# Substitutions in a nanobody designed against a DNA-binding protein

The target was a DNA-binding protein, or a domain of one: MNNVKSYSPREQDYIRRVAGKVPADVMAAALGRTRNSLVNWANRHGISLRVPYGILKKHWPEYAEKMTKGGRNGAKER

The starting binder was a nanobody, numbered here sequentially along its chain, as is the target: EVQLVESGGGLVQPGGSLRLSCAASGFDLDAHFMSWVRQAPGKGLEWIGRISPFGDTAYNPSLKSLVTISRDNSKNTLYLQMNSLRAEDTATYYCARVYVLSIDTLNSISSMKYWGQGTTVTVSS

Backbone model:
């Protein structure tokens, strides 16, 4: 099973509280879920997981560096 | 602007208890994995335990019966309760924010990006 059909209310609360502040990879690790499961759930619920570059640079510098060198954060595009 | 400030250290008698605090600013504690780490004089860093954003804890097996990690989200403060203290528990105690690279590295010192300055606990008669 690559997609989890339901996220508990506690998990949903966490996602809503930290969306835009914490990289998707970190959120997925905290939830014990795959990044794809998280992204699919967020898309279905209208929640953007994009973290602004200023926040990434300040608090997550290695993720910010990864973003400037090529990858899209929070997107499945390969 | 991320800061972690440990406090509550001091002198304590063997068998005593102590609660250390870690005040966080610049981020919310309940959004991150947080860990406690200690360094005894002349020794390396030793991982004590962690708390997840959801409040789930995991501990170093050799310390599990002696320590409890908790947090107060309204004060954005992390706690380490230590009981039955011995001389070998003399150390500087640090809280740290875990930089999650993978699930396998959650307990690794190398995954801890932001550290406090530490608070010193001395267990002595």
């Amino acid at each position: 099973m690559n997609n989890v059909k339901s996220y508990s209310p506690r998990e949903q609360d966490y996602i809503r509280r930290v969306a835009g502040k914490v990289p998707a990879d970190v959120m997925a690790a905290a939830l014990g879920r795959t990044r794809n499961s998280l992204v699919n759930w967020a898309n279905r619920h209208g929640i953007s997981l994009r973290v602004p570059y200023g926040i990434l640079k300040k608090h997550w510098p290695e993720y910010a560096e990864k973003m400037t060198k090529g990858g899209r954060n929070g997107a499945k595009e390969r | 602007e991320v800061q972690l400030v440990e406090s509550g250290g001091g002198l304590v008698q063997p068998g005593g208890s102590l609660r250390l605090s870690c005040a966080a600013s610049g981020f919310d504690l309940d959004a991150h994995f947080m860990s406690w780490v200690r360094q005894a004089p002349g020794k390396g860093l030793e991982w004590i335990g962690r708390i997840s954003p959801f409040g789930d804890t995991a501990y170093n097996p050799s310390l599990k019966s002696l320590v409890t990690i908790s947090r107060d989200n309204s004060k954005n403060t992390l706690y380490l309760q230590m009981n039955s203290l011995r001389a070998e528990d003399t150390a500087t105690y640090y809280c740290a924010r875990v930089y999650v690279l993978s699930i396998d590295t959650l307990n690794s010192i190398s995954s801890m990006k932001y550290w406090g300055q530490g608070t010193t606990v001395t267990v002595s008669s």

All structures and outcomes below were computed predictions, not measurements.

## p.Arg97Thr

Binder Arg97, in CDR3, formed a hydrogen bond to the backbone of target His59. Introducing p.Arg97Thr lowered predicted binding, and the starting design was retained.

The mutant could not be placed reliably on the target. Threonine may have been too short to reach His59, but without a dependable structure the cause remained open.

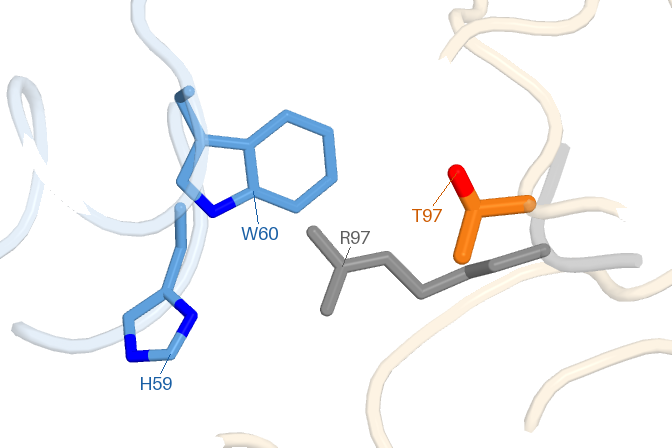
Close-up of p.Arg97Thr, with the old side chain in gray, the new one in orange, and target His59 and Trp60 in blue. In every panel, a dashed line is a polar contact in that particular model; the description keeps to bonds found in a majority of the models.

## p.Asp30Ser

Binder Asp30, in CDR1, lay against target Arg17, forming a salt bridge and a backbone hydrogen bond with it. The p.Asp30Ser substitution spared predicted affinity and was not carried forward.

The mutant's contacts were uncertain. Because serine is uncharged, the result suggested that the salt bridge contributed little.

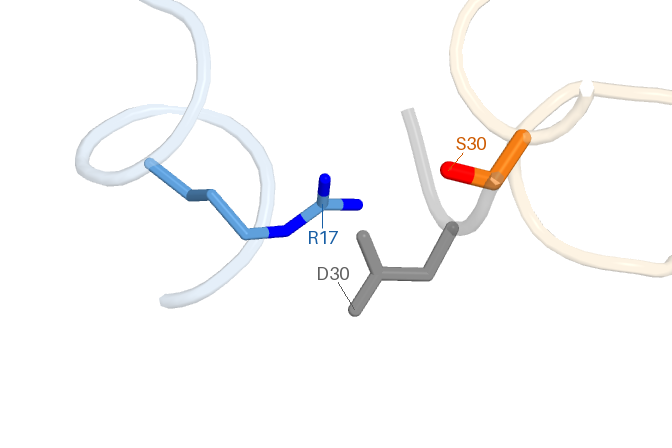
The p.Asp30Ser substitution beside target Arg17.

## p.Val100Ile

Binder Val100, in CDR3, rested against target Val26 and hydrogen-bonded through its backbone to target Tyr63. With p.Val100Ile, the modelled hold on the target was neither tighter nor looser, so valine stayed.

No trustworthy arrangement of the complex emerged. Isoleucine preserves the branched, hydrophobic character of valine, which may explain why it was tolerated.

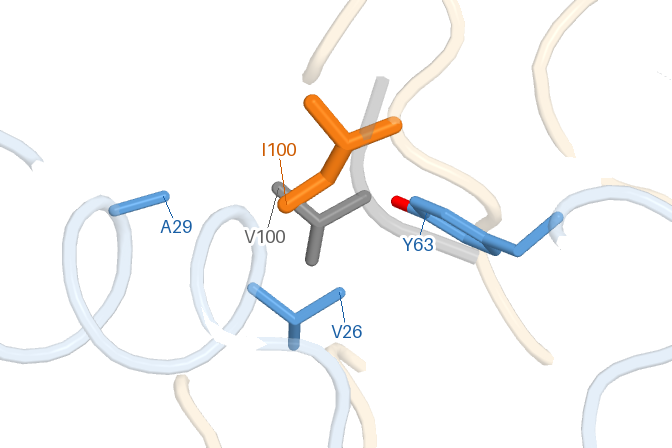
The p.Val100Ile substitution with target Val26, Ala29 and Tyr63.

## p.Tyr99Ile

Binder Tyr99, in CDR3, contacted target Trp60, Glu62 and Tyr63 and hydrogen-bonded to the Tyr63 backbone. In the prediction, p.Tyr99Ile made for an essentially unchanged binder, and it was not adopted.

Ile99 only grazed Glu62 and Tyr63, while binder Lys113 gained packing against Glu62. Either this compensated, or the tyrosine's contacts had been worth little.

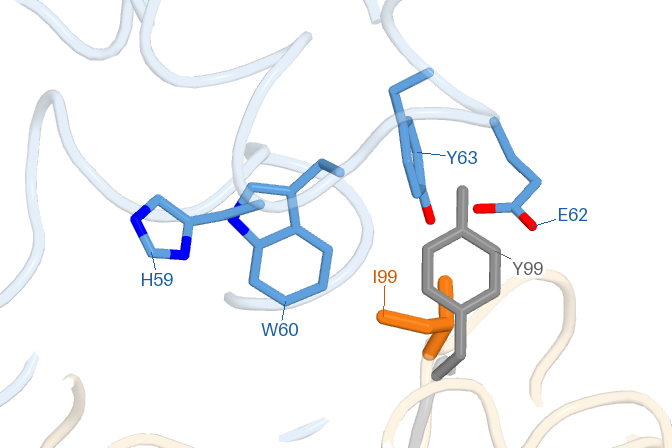
The p.Tyr99Ile substitution with target His59, Trp60, Glu62 and Tyr63.

## p.Asp30Ser + p.Tyr99Asp

This mutant replaced both the binder aspartate paired with target Arg17 and the tyrosine lying against target Trp60, Glu62 and Tyr63. Together, the substitutions were predicted to leave the binder about as sticky as before, and neither was kept.

The binding geometry was unresolved. An aspartate near Glu62 might have been repelled, yet the pair carried no evident penalty, suggesting that neither original side chain was essential.

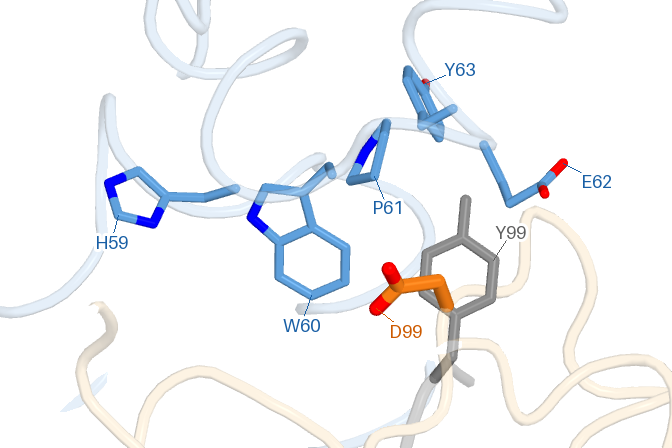
The p.Tyr99Asp substitution with target His59, Trp60, Pro61, Glu62 and Tyr63.

## p.Tyr99Trp

Tryptophan put a larger ring system where binder Tyr99 had met target Trp60, Glu62 and Tyr63. The mutant was expected to associate about as readily as the starting design, which remained the best design so far.

The indole's contacts could not be assigned with confidence. Extra aromatic surface apparently offered no net advantage here.

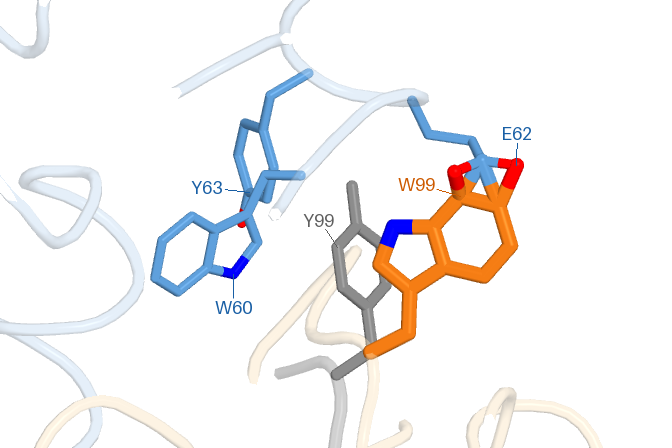
The p.Tyr99Trp substitution with target Trp60, Glu62 and Tyr63.

## p.Tyr99His

Histidine offered a smaller, polar ring in place of binder Tyr99, the hydrogen-bond partner of the target Tyr63 backbone. Introducing p.Tyr99His left predicted binding intact, and tyrosine was retained.

The modelled complex was again too uncertain to interpret. The similar results with histidine and tryptophan implied that ring size mattered little in this background.

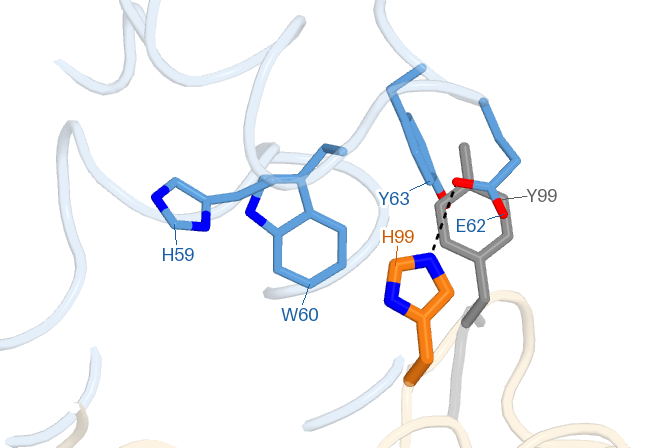
The p.Tyr99His substitution with target His59, Trp60, Glu62 and Tyr63.

## p.Tyr99Leu

Leucine removed the ring and hydroxyl of binder Tyr99 from beside target Trp60, Glu62 and Tyr63. The substitution preserved computed affinity without improving it and was set aside.

Leu99 packed against Glu62 and Tyr63, and binder Asp30 lost its backbone hydrogen bond to target Arg17. Aliphatic packing seemed an adequate replacement, consistent with a position that accepted varied side chains.

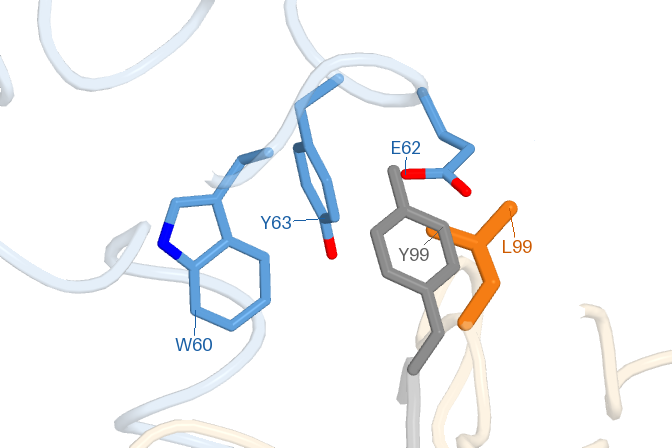
The p.Tyr99Leu substitution with target Trp60, Glu62 and Tyr63.

## p.Phe27Lys + p.Phe54Met

Binder Phe27, in CDR1, had no consistent target contact, whereas Phe54, in CDR2, sat against target Arg10, Glu11, Tyr14, Ala30 and Leu31. With both substitutions, the modelled hold was tighter, and this mutant became the best design so far.

The binder shifted on the target. Met54 kept the phenylalanine's packing partners except Glu11 and added a backbone hydrogen bond to Arg10, while Lys27 found no stable partner. Target Glu62 gained a salt bridge with binder Arg97 and packing with binder Tyr114. Binder Asp30 lost its salt bridge and hydrogen bond to target Arg17, and binder Tyr99 left target Trp60.

Flexible methionine may have let CDR2 settle better against the two target helices, but neither substitution was tested alone, so neither could be credited.

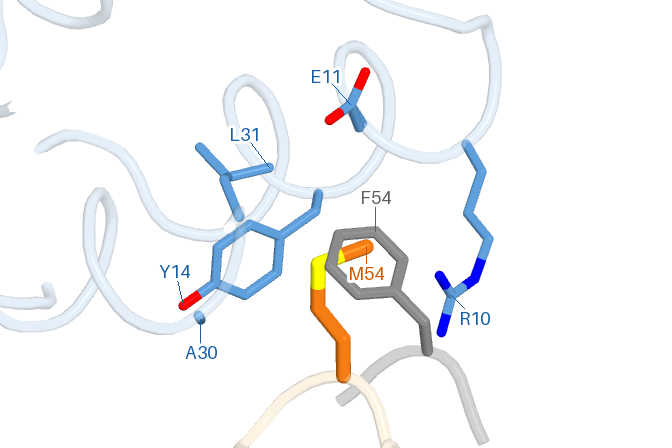
The p.Phe54Met substitution with target Arg10, Glu11, Tyr14, Ala30 and Leu31.

## p.Arg97Lys

Binder Arg97 now had both a hydrogen bond to the target His59 backbone and a salt bridge with target Glu62. The p.Arg97Lys substitution made for a worse predicted binder and was dropped.

Lys97 kept the hydrogen bond and leaned on target Trp60, but formed no salt bridge. Positive charge alone was evidently insufficient, perhaps because a charged group at an interface is costly when poorly paired.

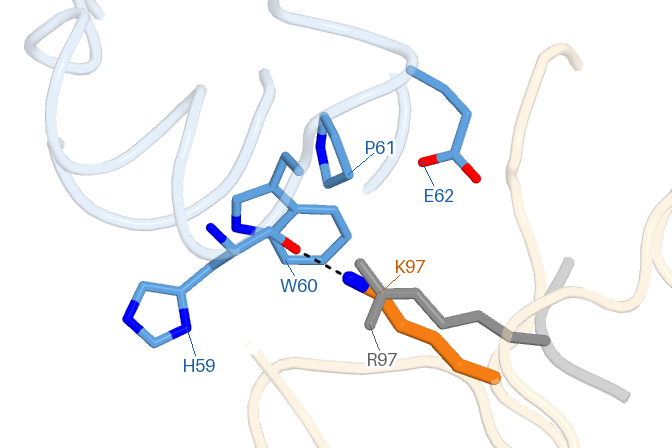
The p.Arg97Lys substitution with target His59, Trp60, Pro61 and Glu62.

## p.Val100Tyr

Tyrosine replaced binder Val100, which touched target Val26 and made a backbone hydrogen bond to target Tyr63. This rendered the binder less sticky in the prediction, so valine was retained.

Tyr100 lay instead against target Trp60 and Glu62, and the binder moved. Binder Asp30 regained its salt bridge with target Arg17, but binder Arg97 lost its bridge to Glu62, and binder Tyr99 lost its packing with Glu62 and Tyr63. The ring was probably too bulky for a site that had tolerated valine and isoleucine.

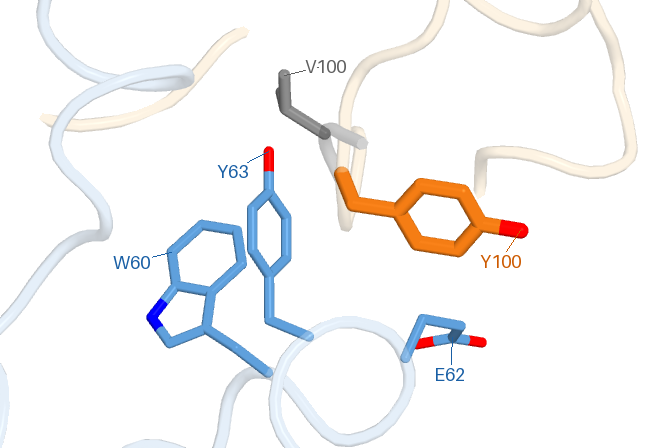
The p.Val100Tyr substitution with target Trp60, Glu62 and Tyr63, the previous binder superimposed on the new pose.

## p.Ala31Leu

Binder Ala31, in CDR1, touched target Trp60 in the best design so far. The p.Ala31Leu mutant was expected to associate more readily, and the substitution was carried forward.

Leu31 reached target Val22. The longer hydrophobic side chain plausibly covered nonpolar surface beyond the reach of alanine's methyl group.

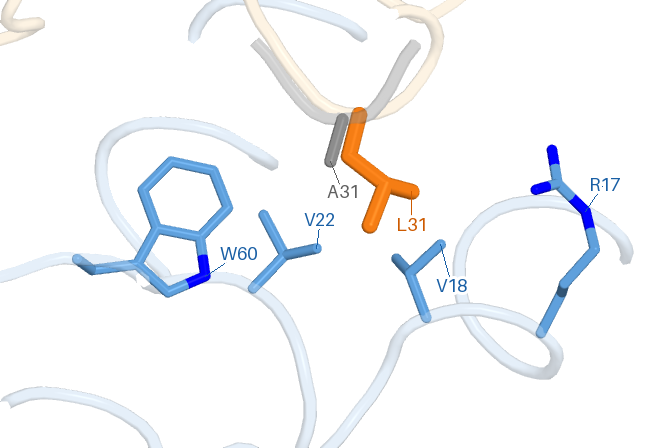
The p.Ala31Leu substitution with target Arg17, Val18, Val22 and Trp60.

## p.Leu31Ile

Binder Leu31, resting on target Val22, was exchanged for its isomer. Introducing p.Leu31Ile lowered predicted binding, and leucine stayed.

Ile31 contacted both Val22 and target Trp60, so the contacts did not explain the decline. Branching closer to the backbone may have suited the loop less well, which would make shape important alongside hydrophobicity.

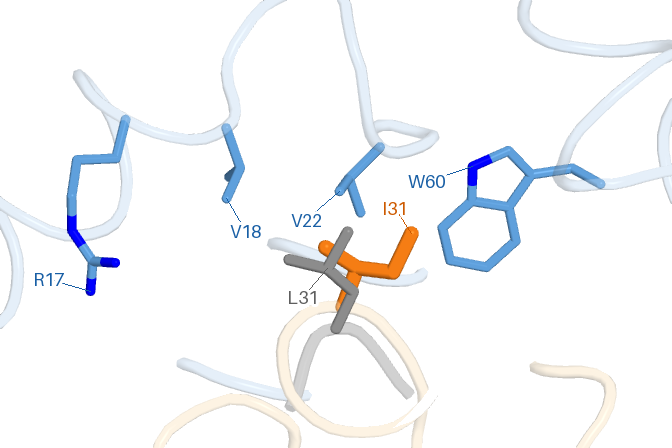
The p.Leu31Ile substitution with target Arg17, Val18, Val22 and Trp60.

## p.Arg97Leu

Binder Arg97 still engaged the backbone of target His59 and the carboxylate of target Glu62. The p.Arg97Leu substitution boosted predicted affinity and entered the best design so far.

Leu97 made no persistent target contact. However, binder Lys27 now hydrogen-bonded to the His59 backbone and binder Tyr114 to Glu62, while binder Tyr99 lost a contact with target Lys66. Leucine may have freed these polar partners for other residues, whereas Lys97 had continued to occupy His59. Threonine, which had fared worse, is smaller and more polar, and was tested before Lys27 was available to take over.

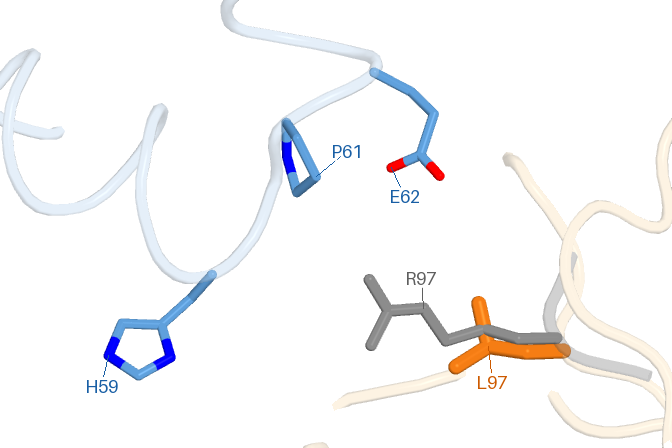
The p.Arg97Leu substitution with target His59, Pro61 and Glu62.

## p.Lys113Ala

Binder Lys113, in CDR3, had initially formed a salt bridge with target Glu62 but by now only brushed it. With p.Lys113Ala, the computed hold on the target was tighter, and alanine was kept.

Ala113 had no regular contact with the target. Binder Lys27 gained a salt bridge with Glu62, and binder Tyr99 returned to target Lys66. Removing a competing positive charge probably allowed the better-placed lysine to pair with the glutamate.

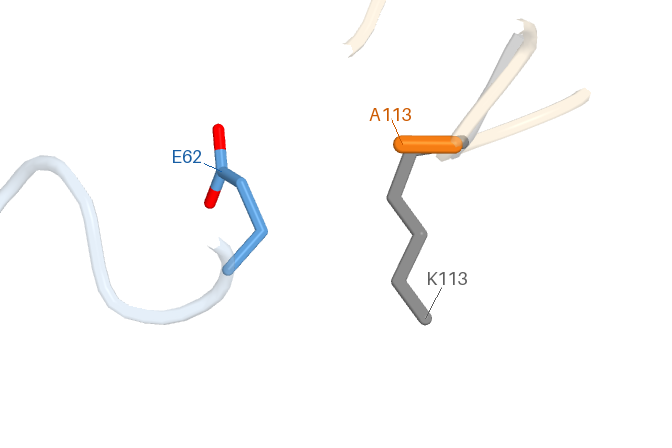
The p.Lys113Ala substitution beside target Glu62.

## p.Asp56Gly + p.Tyr99Pro

Binder Asp56, in CDR2, formed a salt bridge with target Arg10, and binder Tyr99 lay against target Glu62, Tyr63 and Lys66. The double mutant was predicted to associate far less readily than the best design so far and was discarded.

Gly56 had no lasting target contact, while Pro99 touched Glu62 and made a backbone hydrogen bond to Tyr63. Binder Lys27 lost its salt bridge with Glu62, and binder Leu31 lost the contact it had by then made with target Trp60. New packing of binder Phe33 against target Val26, and of binder Leu101 against Glu62 and Tyr63, did not compensate. The missing charge pairs, a proline-constrained CDR3 or both could have been responsible, as the substitutions were not separated.

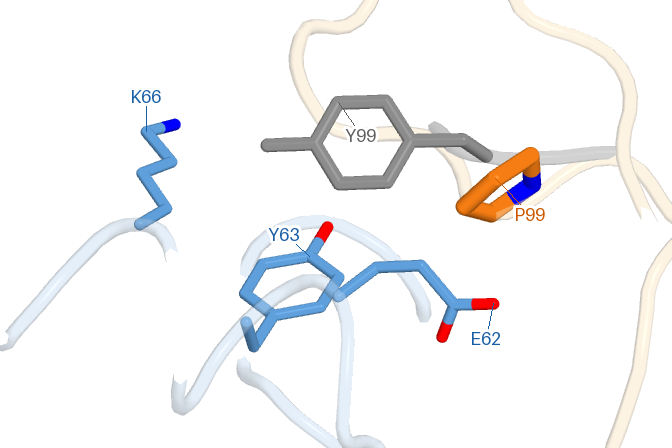
The p.Tyr99Pro substitution with target Glu62, Tyr63 and Lys66.

## p.Phe27Lys + p.Ala31Leu + p.Phe54Met + p.Arg97Leu + p.Lys113Ala

The best design overall combined these five substitutions. It was predicted to bind far better than the starting design, and its interface was modelled with confidence.

Its sequence was: EVQLVESGGGLVQPGGSLRLSCAASGKDLDLHFMSWVRQAPGKGLEWIGRISPMGDTAYNPSLKSLVTISRDNSKNTLYLQMNSLRAEDTATYYCALVYVLSIDTLNSISSMAYWGQGTTVTVSS

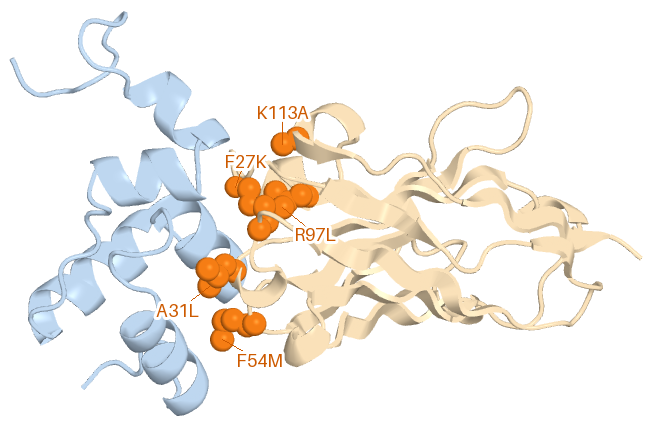
The whole final complex, with the target in pale blue, the binder in pale orange and the side chains that differ from the start as orange spheres.

The predictions favored a binder that engaged two regions of the target. On the N-terminal helices, binder Met54 lay against target Arg10, Glu11, Tyr14, Ala30 and Leu31, with acidic binder Asp56 pairing with Arg10. Binder Phe33, Pro53, Ile103 and Leu106 added nonpolar packing around target Ala29, Ala30 and Gly32, and a compact hydrophobic residue at binder position 100 suited target Val26.

In the region from target His59 to Lys66, binder Leu31 and His32 covered target Trp60, with leucine preferred to alanine or isoleucine at position 31. The favored polar arrangement had binder Lys27 engaging target His59 and Glu62, supported by binder Tyr114, with uncharged leucine and alanine at binder positions 97 and 113. Binder position 99 supplied packing but accepted diverse side chains, at least in the starting background.

The predictions disfavored a bulky ring at binder position 100, threonine or lysine at 97 in the backgrounds tested, and especially glycine at 56 combined with proline at 99.